Shaping an antibody against a PemK/MazF family toxin

The starting design is an antibody Fv that sits across several loops, a helix end and nearby strands of its target, a PemK/MazF family toxin from a type II toxin-antitoxin system of Bacteroidota.

Target sequence: MINQRDIVEVVFDQDFGGNHPAIVISNKLVQEIEGYFVCVMMTSRNHNDEFSFVITDDMVINPMNREHCEARCHLIQFVPTDAIIANNHNNQLKLNSFKDLIRKINDSTFSTEEL

Starting design: VH: QVQLQQSGADLVRPGASVKLSCTASGFTLRGQHMHWVKQRPEQGLEWIGRIDVKFGKPKYAPKFQDKATLTADTSSNTAYLQLSSLTSEDTAVYYCGRGFFLKSWGQGTTLTVSS VL: DIVMTQSQKLMSTSVGDRVSITCKASQIIDFLLAWYQQKPGQSPKPLIYLASKRHTGVPDRFTGSGSGTDFTLTINNVQSDDLADYFCLQLYILPLTFGAGTKLELK

In silico complex, binder last:
Amino acid sequence: MINQRDIVEVVFDQDFGGNHPAIVISNKLVQEIEGYFVCVMMTSRNHNDEFSFVITDDMVINPMNREHCEARCHLIQFVPTDAIIANNHNNQLKLNSFKDLIRKINDSTFSTEEL
Amino acid sequence: QVQLQQSGADLVRPGASVKLSCTASGFTLRGQHMHWVKQRPEQGLEWIGRIDVKFGKPKYAPKFQDKATLTADTSSNTAYLQLSSLTSEDTAVYYCGRGFFLKSWGQGTTLTVSS
Amino acid sequence: DIVMTQSQKLMSTSVGDRVSITCKASQIIDFLLAWYQQKPGQSPKPLIYLASKRHTGVPDRFTGSGSGTDFTLTINNVQSDDLADYFCLQLYILPLTFGAGTKLELK
């Protein structure tokens, strides 16, 4: 079962291969109706830009033991639930940190442009 | 209980077309990937393609691009494989399979193409 | 296309033995490999996914290992019910491709 705020590993695209870590941002109603979820991609690369949401060990249930971890707030995907790799222990972003992530996504990506 | 029930054995003439069916019970096809696999004794198992049922978007192995057409009908919970311009090379057992990682298989449909 | 090679077409064994069936990918596929068992007249039965994870109901004597290009299905304490064909499948890049299979038979 996939829950909001879960950190998962997903197979995104088999045209050239690979899987990638992501944070589930959609609620369970999306999964129940669509069989898909919405997520934001994660990386170990430090971009230090407007889309970087840095994730520290105190923001997650289980320490990830990485030098750097961030969510790429503009890299949002709609992904089938059955494309999740099942061998991960569900790690999760803590609630207050998740609210901060959602705020960052809105501010960095969905702010209204001035013409 | 999750099951995939395939249509019965078929005997057809060269040059005809055939449409094989795979009906799901215990789950809905909506939000699923459905695969089709061909098996011949000398050629082994060959992946024909899959359809992302939510979007009605199939992907095919290059060998089957001009031979096979994958569709799905969510109202009847049934996936279809249409094979065109049949030849003796199309004589095989055809399996449907469920899920991104091909976790469930139908019982198979034997197709015989004979003049 | 990724070629999946099962170099052993036929393996002879005895009940109680330990058998290792190999599968080699023509390029790196990480751990996106599955194993299937097929008995005559039946559809393939899933055994292992993600190289090492057993499907529900698969006995503990079946284990999968490997990553990258070299993969192994190991059957410990072979039972007569385990005599079948075994196929690997790569799930890394389309088109999905199967190994040619390894038949396990009784000595």

Residues are numbered sequentially along each chain, without an antibody numbering scheme. Every structure and outcome here is computed rather than measured.

Heavy-chain D52, K54 and F55 gather around target Y36, with target E34 and F78 alongside, while heavy-chain F100 and F101 cover target V11 and A83. Target Q14 forms hydrogen bonds with heavy-chain R50 and the backbone of light-chain L91 and L94. Light-chain F31 and L50 rest against target I85. Each mutant is made from and compared with the template, meaning the best design so far.

What does heavy-chain F55→Q + heavy-chain F100→N + light-chain Y92→D do to target engagement? It is predicted to weaken it greatly. In the template, these rings lie respectively against target Y36 and F78, the patch around target V11 and A83, and target G17 and G18. Smaller polar groups probably cover those surfaces poorly, but the mutant cannot be placed reliably, and no single change can be blamed.

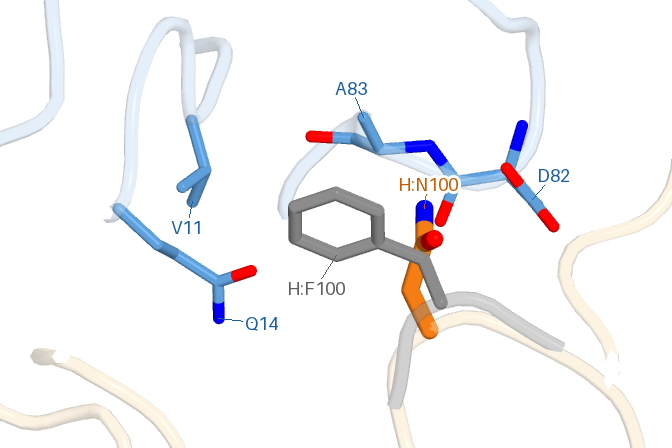
Heavy-chain F100→N is overlaid on the template's pose, with the old side chain gray, the new one orange, and target V11, Q14, D82 and A83 blue. Here and below, any dashes link polar atoms that lie close in one sampled model; some don't hold up in repeat predictions, and the text doesn't count them.

Does light-chain H55→N make a better, worse or equivalent binder? The prediction is about equivalent, and the template stays. Neither side chain keeps a steady contact with the target. Elsewhere, heavy-chain R30 gains a hydrogen bond to the backbone of target I33, with no evident benefit.

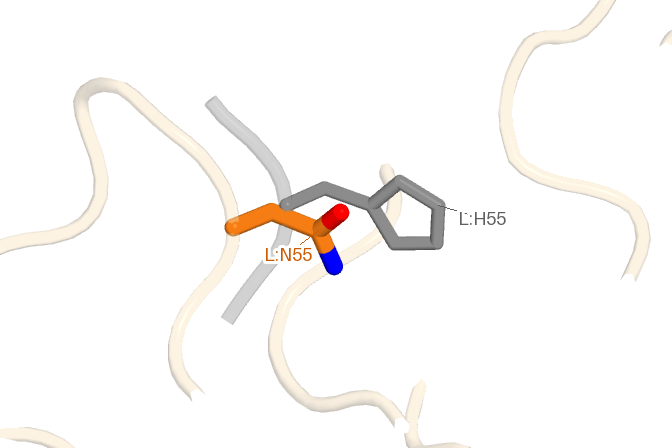
Light-chain H55→N is shown with no target residue near enough to draw.

Would heavy-chain D52→N + light-chain Y92→W be worth keeping? No, predicted binding declines. The first change removes the charge from a hydrogen-bond partner of target Y36, and the second enlarges the ring lying against target G17 and G18. Either could be responsible, and the mutant's position is too uncertain to show new contacts.

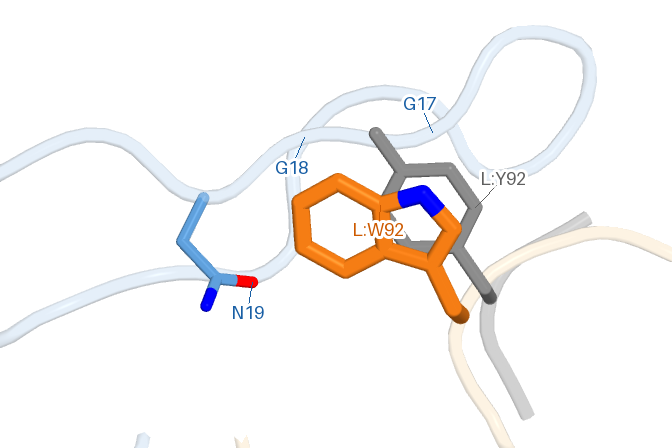
Light-chain Y92→W appears beside target G17, G18 and N19.

How does engagement respond to heavy-chain Q32→R + light-chain L50→F + light-chain I93→Y? It is expected to be much weaker. In the template, heavy-chain Q32 grazes target D82, light-chain L50 meets target I85, and light-chain I93 lies along target F16 and G17. All the replacements are bulkier, so crowding is plausible, though there is no dependable pose to confirm it.

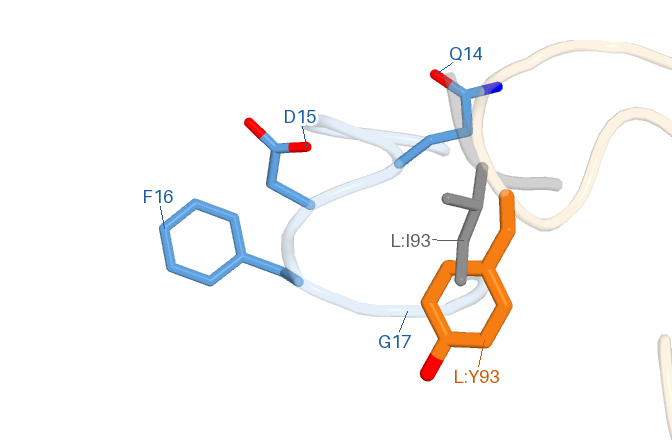
Light-chain I93→Y is shown with target Q14, D15, F16 and G17.

Is the binder better, worse or the same with heavy-chain D52→R? It is predicted to be far worse. The aspartate hydrogen bonds to target Y36, and with arginine the antibody has no well-defined placement. A long, positive side chain probably suits this spot badly, since it cannot accept a hydrogen bond from the tyrosine as a carboxylate can.

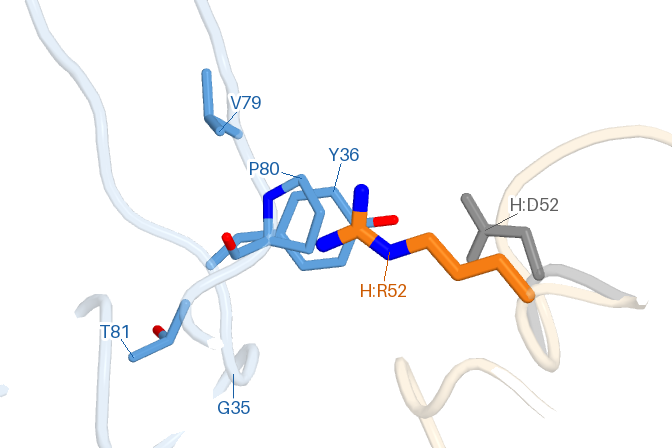
Heavy-chain D52→R is overlaid on the template's pose near target G35, Y36 and P80.

Does light-chain L32→S + L91→F + L96→W earn a place? No, modelled binding falls sharply. In that order, the leucines contact target V11, bond through the backbone to target Q14, and brush that same glutamine. Large rings may crowd the glutamine while serine gives up nonpolar contact, but the mutant's pose is too uncertain to tell.

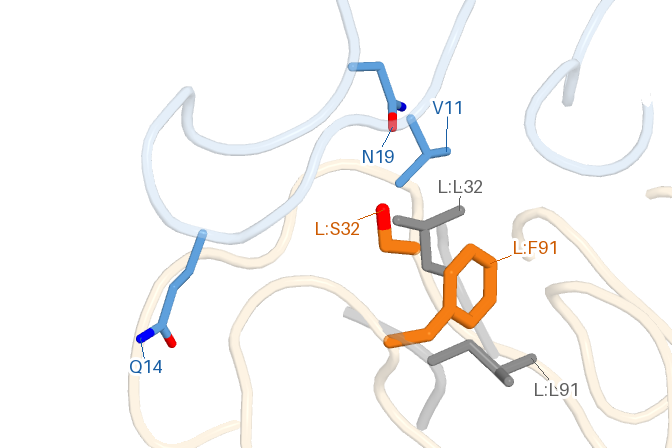
Light-chain L32→S + L91→F is shown with target V11, Q14 and N19.

What follows for engagement from heavy-chain F55→S + light-chain L50→F? Much weaker engagement is predicted. Serine removes the ring that leans on target Y36 and F78, while phenylalanine adds bulk beside target I85. Both positions have figured in earlier poor mutants, but their effects remain entangled, and no trustworthy pose emerges.

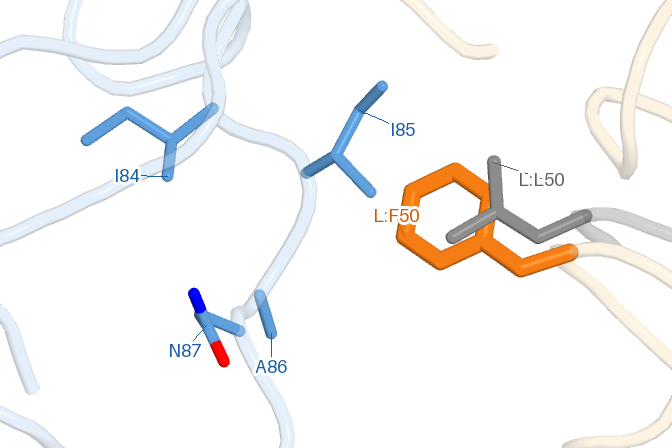
Light-chain L50→F appears near target I84, I85, A86 and N87.

How does heavy-chain K54→L + light-chain D30→N + light-chain F31→I compare with the template? It is computed to be about equivalent and is not carried forward. Heavy-chain L54 still lies against target Y36 and F78 but loses the lysine's salt bridge and hydrogen bond to target E34, and light-chain I31 lets go of target I85. Meanwhile, light-chain N30 turns a faint contact with target N19 into a hydrogen bond, and heavy-chain R30 pairs with target E34. Gains and losses may cancel.

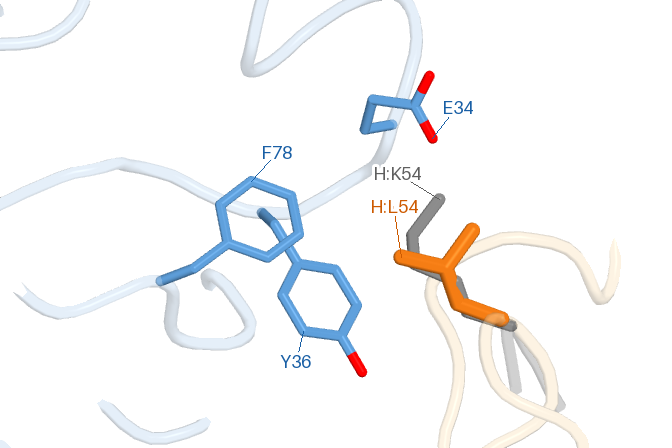
Heavy-chain K54→L is shown with target E34, Y36 and F78.

Is heavy-chain G31→S worth adopting? Yes, predicted binding improves greatly, and this mutant becomes the template. Like glycine, serine only skims target E34, G35 and Y36. The new bonds come from neighboring heavy-chain R30, which hydrogen bonds to the backbone of target I33 and forms a salt bridge with target E34. Serine is less flexible than glycine and may steady the loop in a shape that presents the arginine.

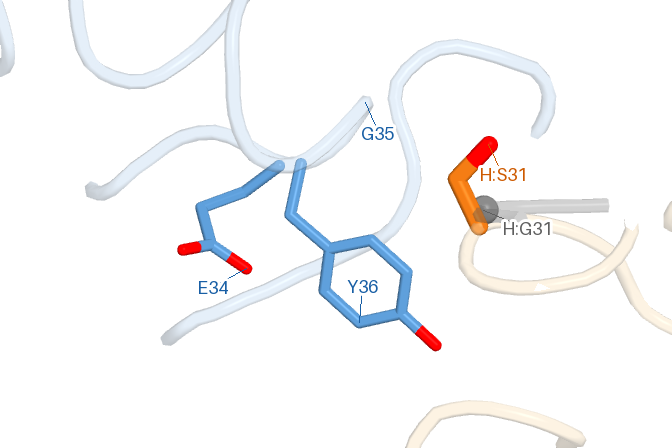
Heavy-chain G31→S appears beside target E34, G35 and Y36.

What happens to engagement with heavy-chain R30→E + R50→L? It is predicted to become much weaker. Glutamate loses the arginine's bonds to target I33 and E34, and may be repelled by the latter. Leucine keeps only a faint contact with target Q14 in place of a hydrogen bond. New contacts elsewhere, including a salt bridge from heavy-chain K59 to target D13, do not compensate.

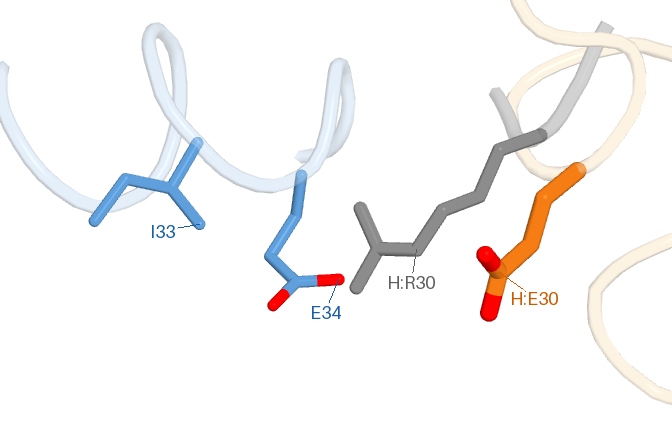
Heavy-chain R30→E is shown with target I33 and E34.

Is heavy-chain R50→L alone better, worse or equivalent? It is far worse in the prediction. Leucine's side chain cannot hydrogen bond to target Q14, and heavy-chain K54 also slips off target F78. This suggests that the glutamine needs a polar partner here. Because this change is so costly by itself, the previous mutant says little about heavy-chain R30.

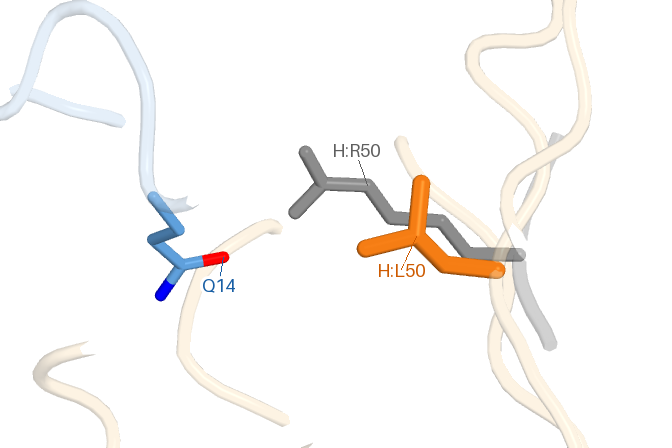
Heavy-chain R50→L appears next to target Q14.

Should heavy-chain S31→R + heavy-chain F55→G + light-chain L91→F be kept? No, expected binding drops steeply, and the antibody's placement becomes uncertain. Arginine replaces a serine that skims target E34 to Y36, glycine strips the ring from beside target Y36 and F78, and phenylalanine enlarges a residue whose backbone holds target Q14. With those companions, the arginine cannot be judged separately.

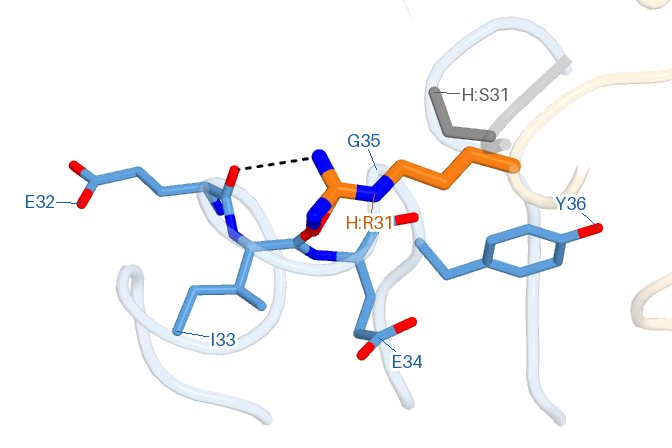
Heavy-chain S31→R is shown along target E32 through Y36.

How does heavy-chain S31→G + F55→Y + G99→P affect engagement? The forecast is much weaker engagement, with no reliable pose. Restoring glycine undoes the earlier favorable change, tyrosine adds a hydroxyl near target Y36 and F78, and proline constrains a backbone that passes close to target D82. The reversal probably contributes, but the share of each change is unknown.

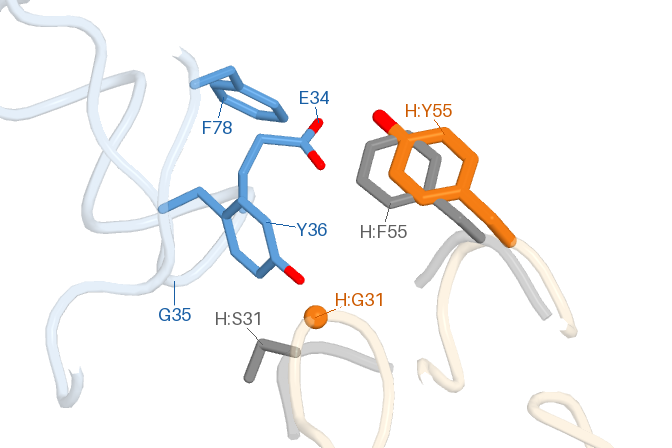
Heavy-chain S31→G + F55→Y is overlaid on the template's pose near target E34, G35, Y36 and F78.

Does heavy-chain S31→K + light-chain L91→Q give a better, worse or equivalent binder? A better one is predicted, and it becomes the template. Where serine made only glancing contact, lysine lies along target I33, E34 and G35 and hydrogen bonds to the backbone of target E32. An amine plausibly suits the exposed carbonyls of this acidic helix end. Light-chain Q91 preserves the backbone bond to target Q14, and heavy-chain K59 gains a salt bridge with target D13. The contacts point toward the lysine, but neither change is tested alone.

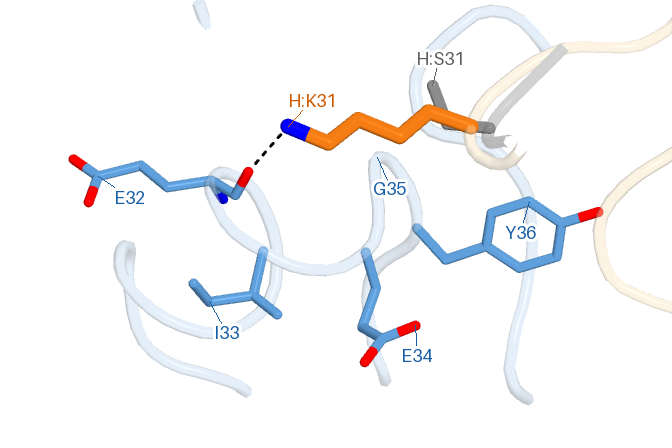
Heavy-chain S31→K appears alongside target E32 through Y36.

Would heavy-chain D52→E + light-chain F31→I + light-chain L50→P be worth keeping? Yes, modelled binding improves, and all three changes enter the template. Glutamate maintains the hydrogen bond to target Y36 with a longer reach. Proline contacts target A86 as well as the I85 that leucine touched, while light-chain I31 only grazes target I85 and heavy-chain F101 loses contact with it. These mixed shifts do not single out a cause.

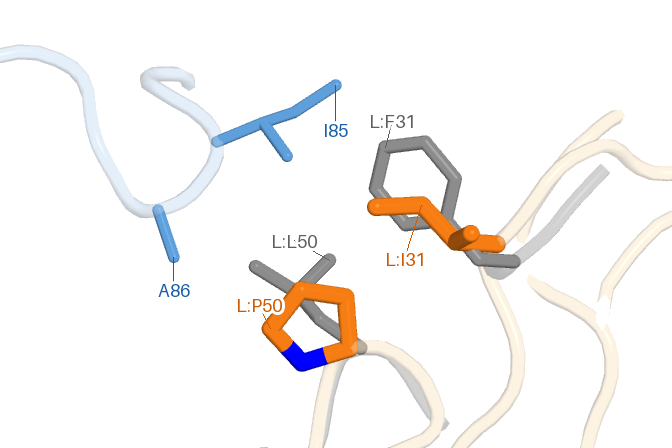
Light-chain L50→P + F31→I is shown with target I85 and A86.

What does heavy-chain E52→D mean for engagement? Weaker engagement is predicted, so glutamate stays. Both acids hydrogen bond to target Y36, but with aspartate, heavy-chain K54 loses contact with target F78. This reversal isolates a benefit of glutamate, whose extra methylene may let the bond form while the rest of the loop sits more comfortably.

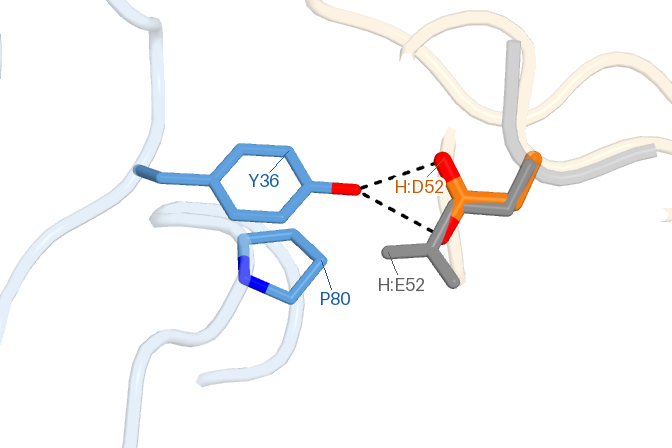
Heavy-chain E52→D appears near target Y36 and P80.

Is the binder better, worse or unchanged with heavy-chain R50→D + F101→L? It is computed to be far worse. Aspartate loses the bond to target Q14, and heavy-chain K54 again leaves target F78. Leucine merely brushes target D82, where phenylalanine covered target V11, D82 and A83. New light-chain contacts with target G18 do not make up the difference. Losing the arginine could explain much of this, so the ring's own importance remains open.

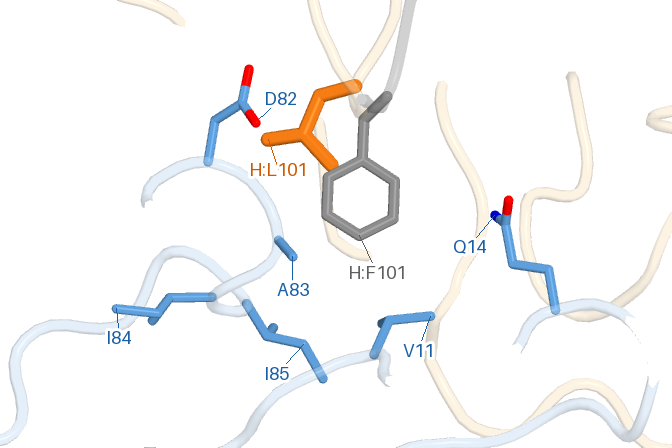
Heavy-chain F101→L is shown with target V11, Q14 and D82 through I85.

Does heavy-chain F55→P merit adoption? No, predicted binding declines greatly. Proline makes no lasting contact where the ring met target Y36 and F78. Heavy-chain K54 also loses its contact with target Y36 and its hydrogen bond to target E34, and heavy-chain K31 leaves target G35. Both the missing ring and an altered loop shape may contribute.

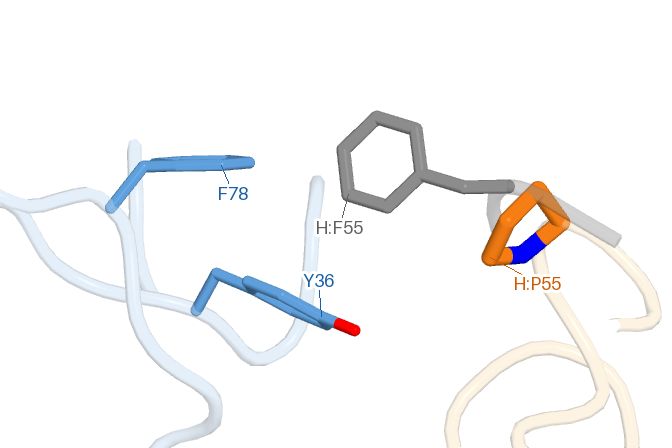
Heavy-chain F55→P appears beside target Y36 and F78.

The best design overall carries heavy-chain G31→K + D52→E and light-chain F31→I + L50→P + L91→Q. It is predicted to bind far better than the starting design, and its interface is modelled with confidence.

Final design: VH: QVQLQQSGADLVRPGASVKLSCTASGFTLRKQHMHWVKQRPEQGLEWIGRIEVKFGKPKYAPKFQDKATLTADTSSNTAYLQLSSLTSEDTAVYYCGRGFFLKSWGQGTTLTVSS VL: DIVMTQSQKLMSTSVGDRVSITCKASQIIDILLAWYQQKPGQSPKPLIYPASKRHTGVPDRFTGSGSGTDFTLTINNVQSDDLADYFCLQQYILPLTFGAGTKLELK

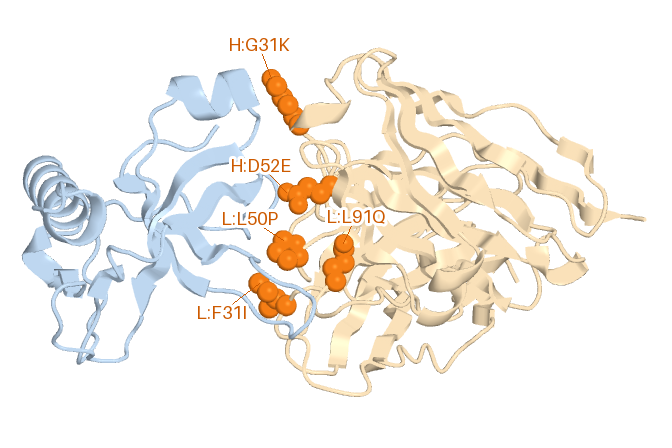
The whole final complex shows the target in pale blue and the binder in pale orange, with side chains that differ from the start as orange spheres.

What does this target want from a binder? Around target Y36 and F78, the predictions favor an acid at heavy-chain 52, glutamate over aspartate, and phenylalanine at heavy-chain 55. Beside the acidic helix end, they favor serine over glycine at heavy-chain 31, and lysine there does better still when paired with light-chain Q91. At target Q14, they favor hydrogen bonds from heavy-chain R50 and the backbone of light-chain 91 and 94.

The best design also keeps aromatic rings at heavy-chain 100 and 101 over target V11 and A83, light-chain Y92 and I93 along the target's glycine-rich loop, and a compact nonpolar residue at light-chain 50 against target I85, although these positions are only tested in combination. The predictions argue most clearly against arginine at heavy-chain 52, leucine at heavy-chain 50 and proline at heavy-chain 55, and more tentatively against adding bulky rings to the light-chain face.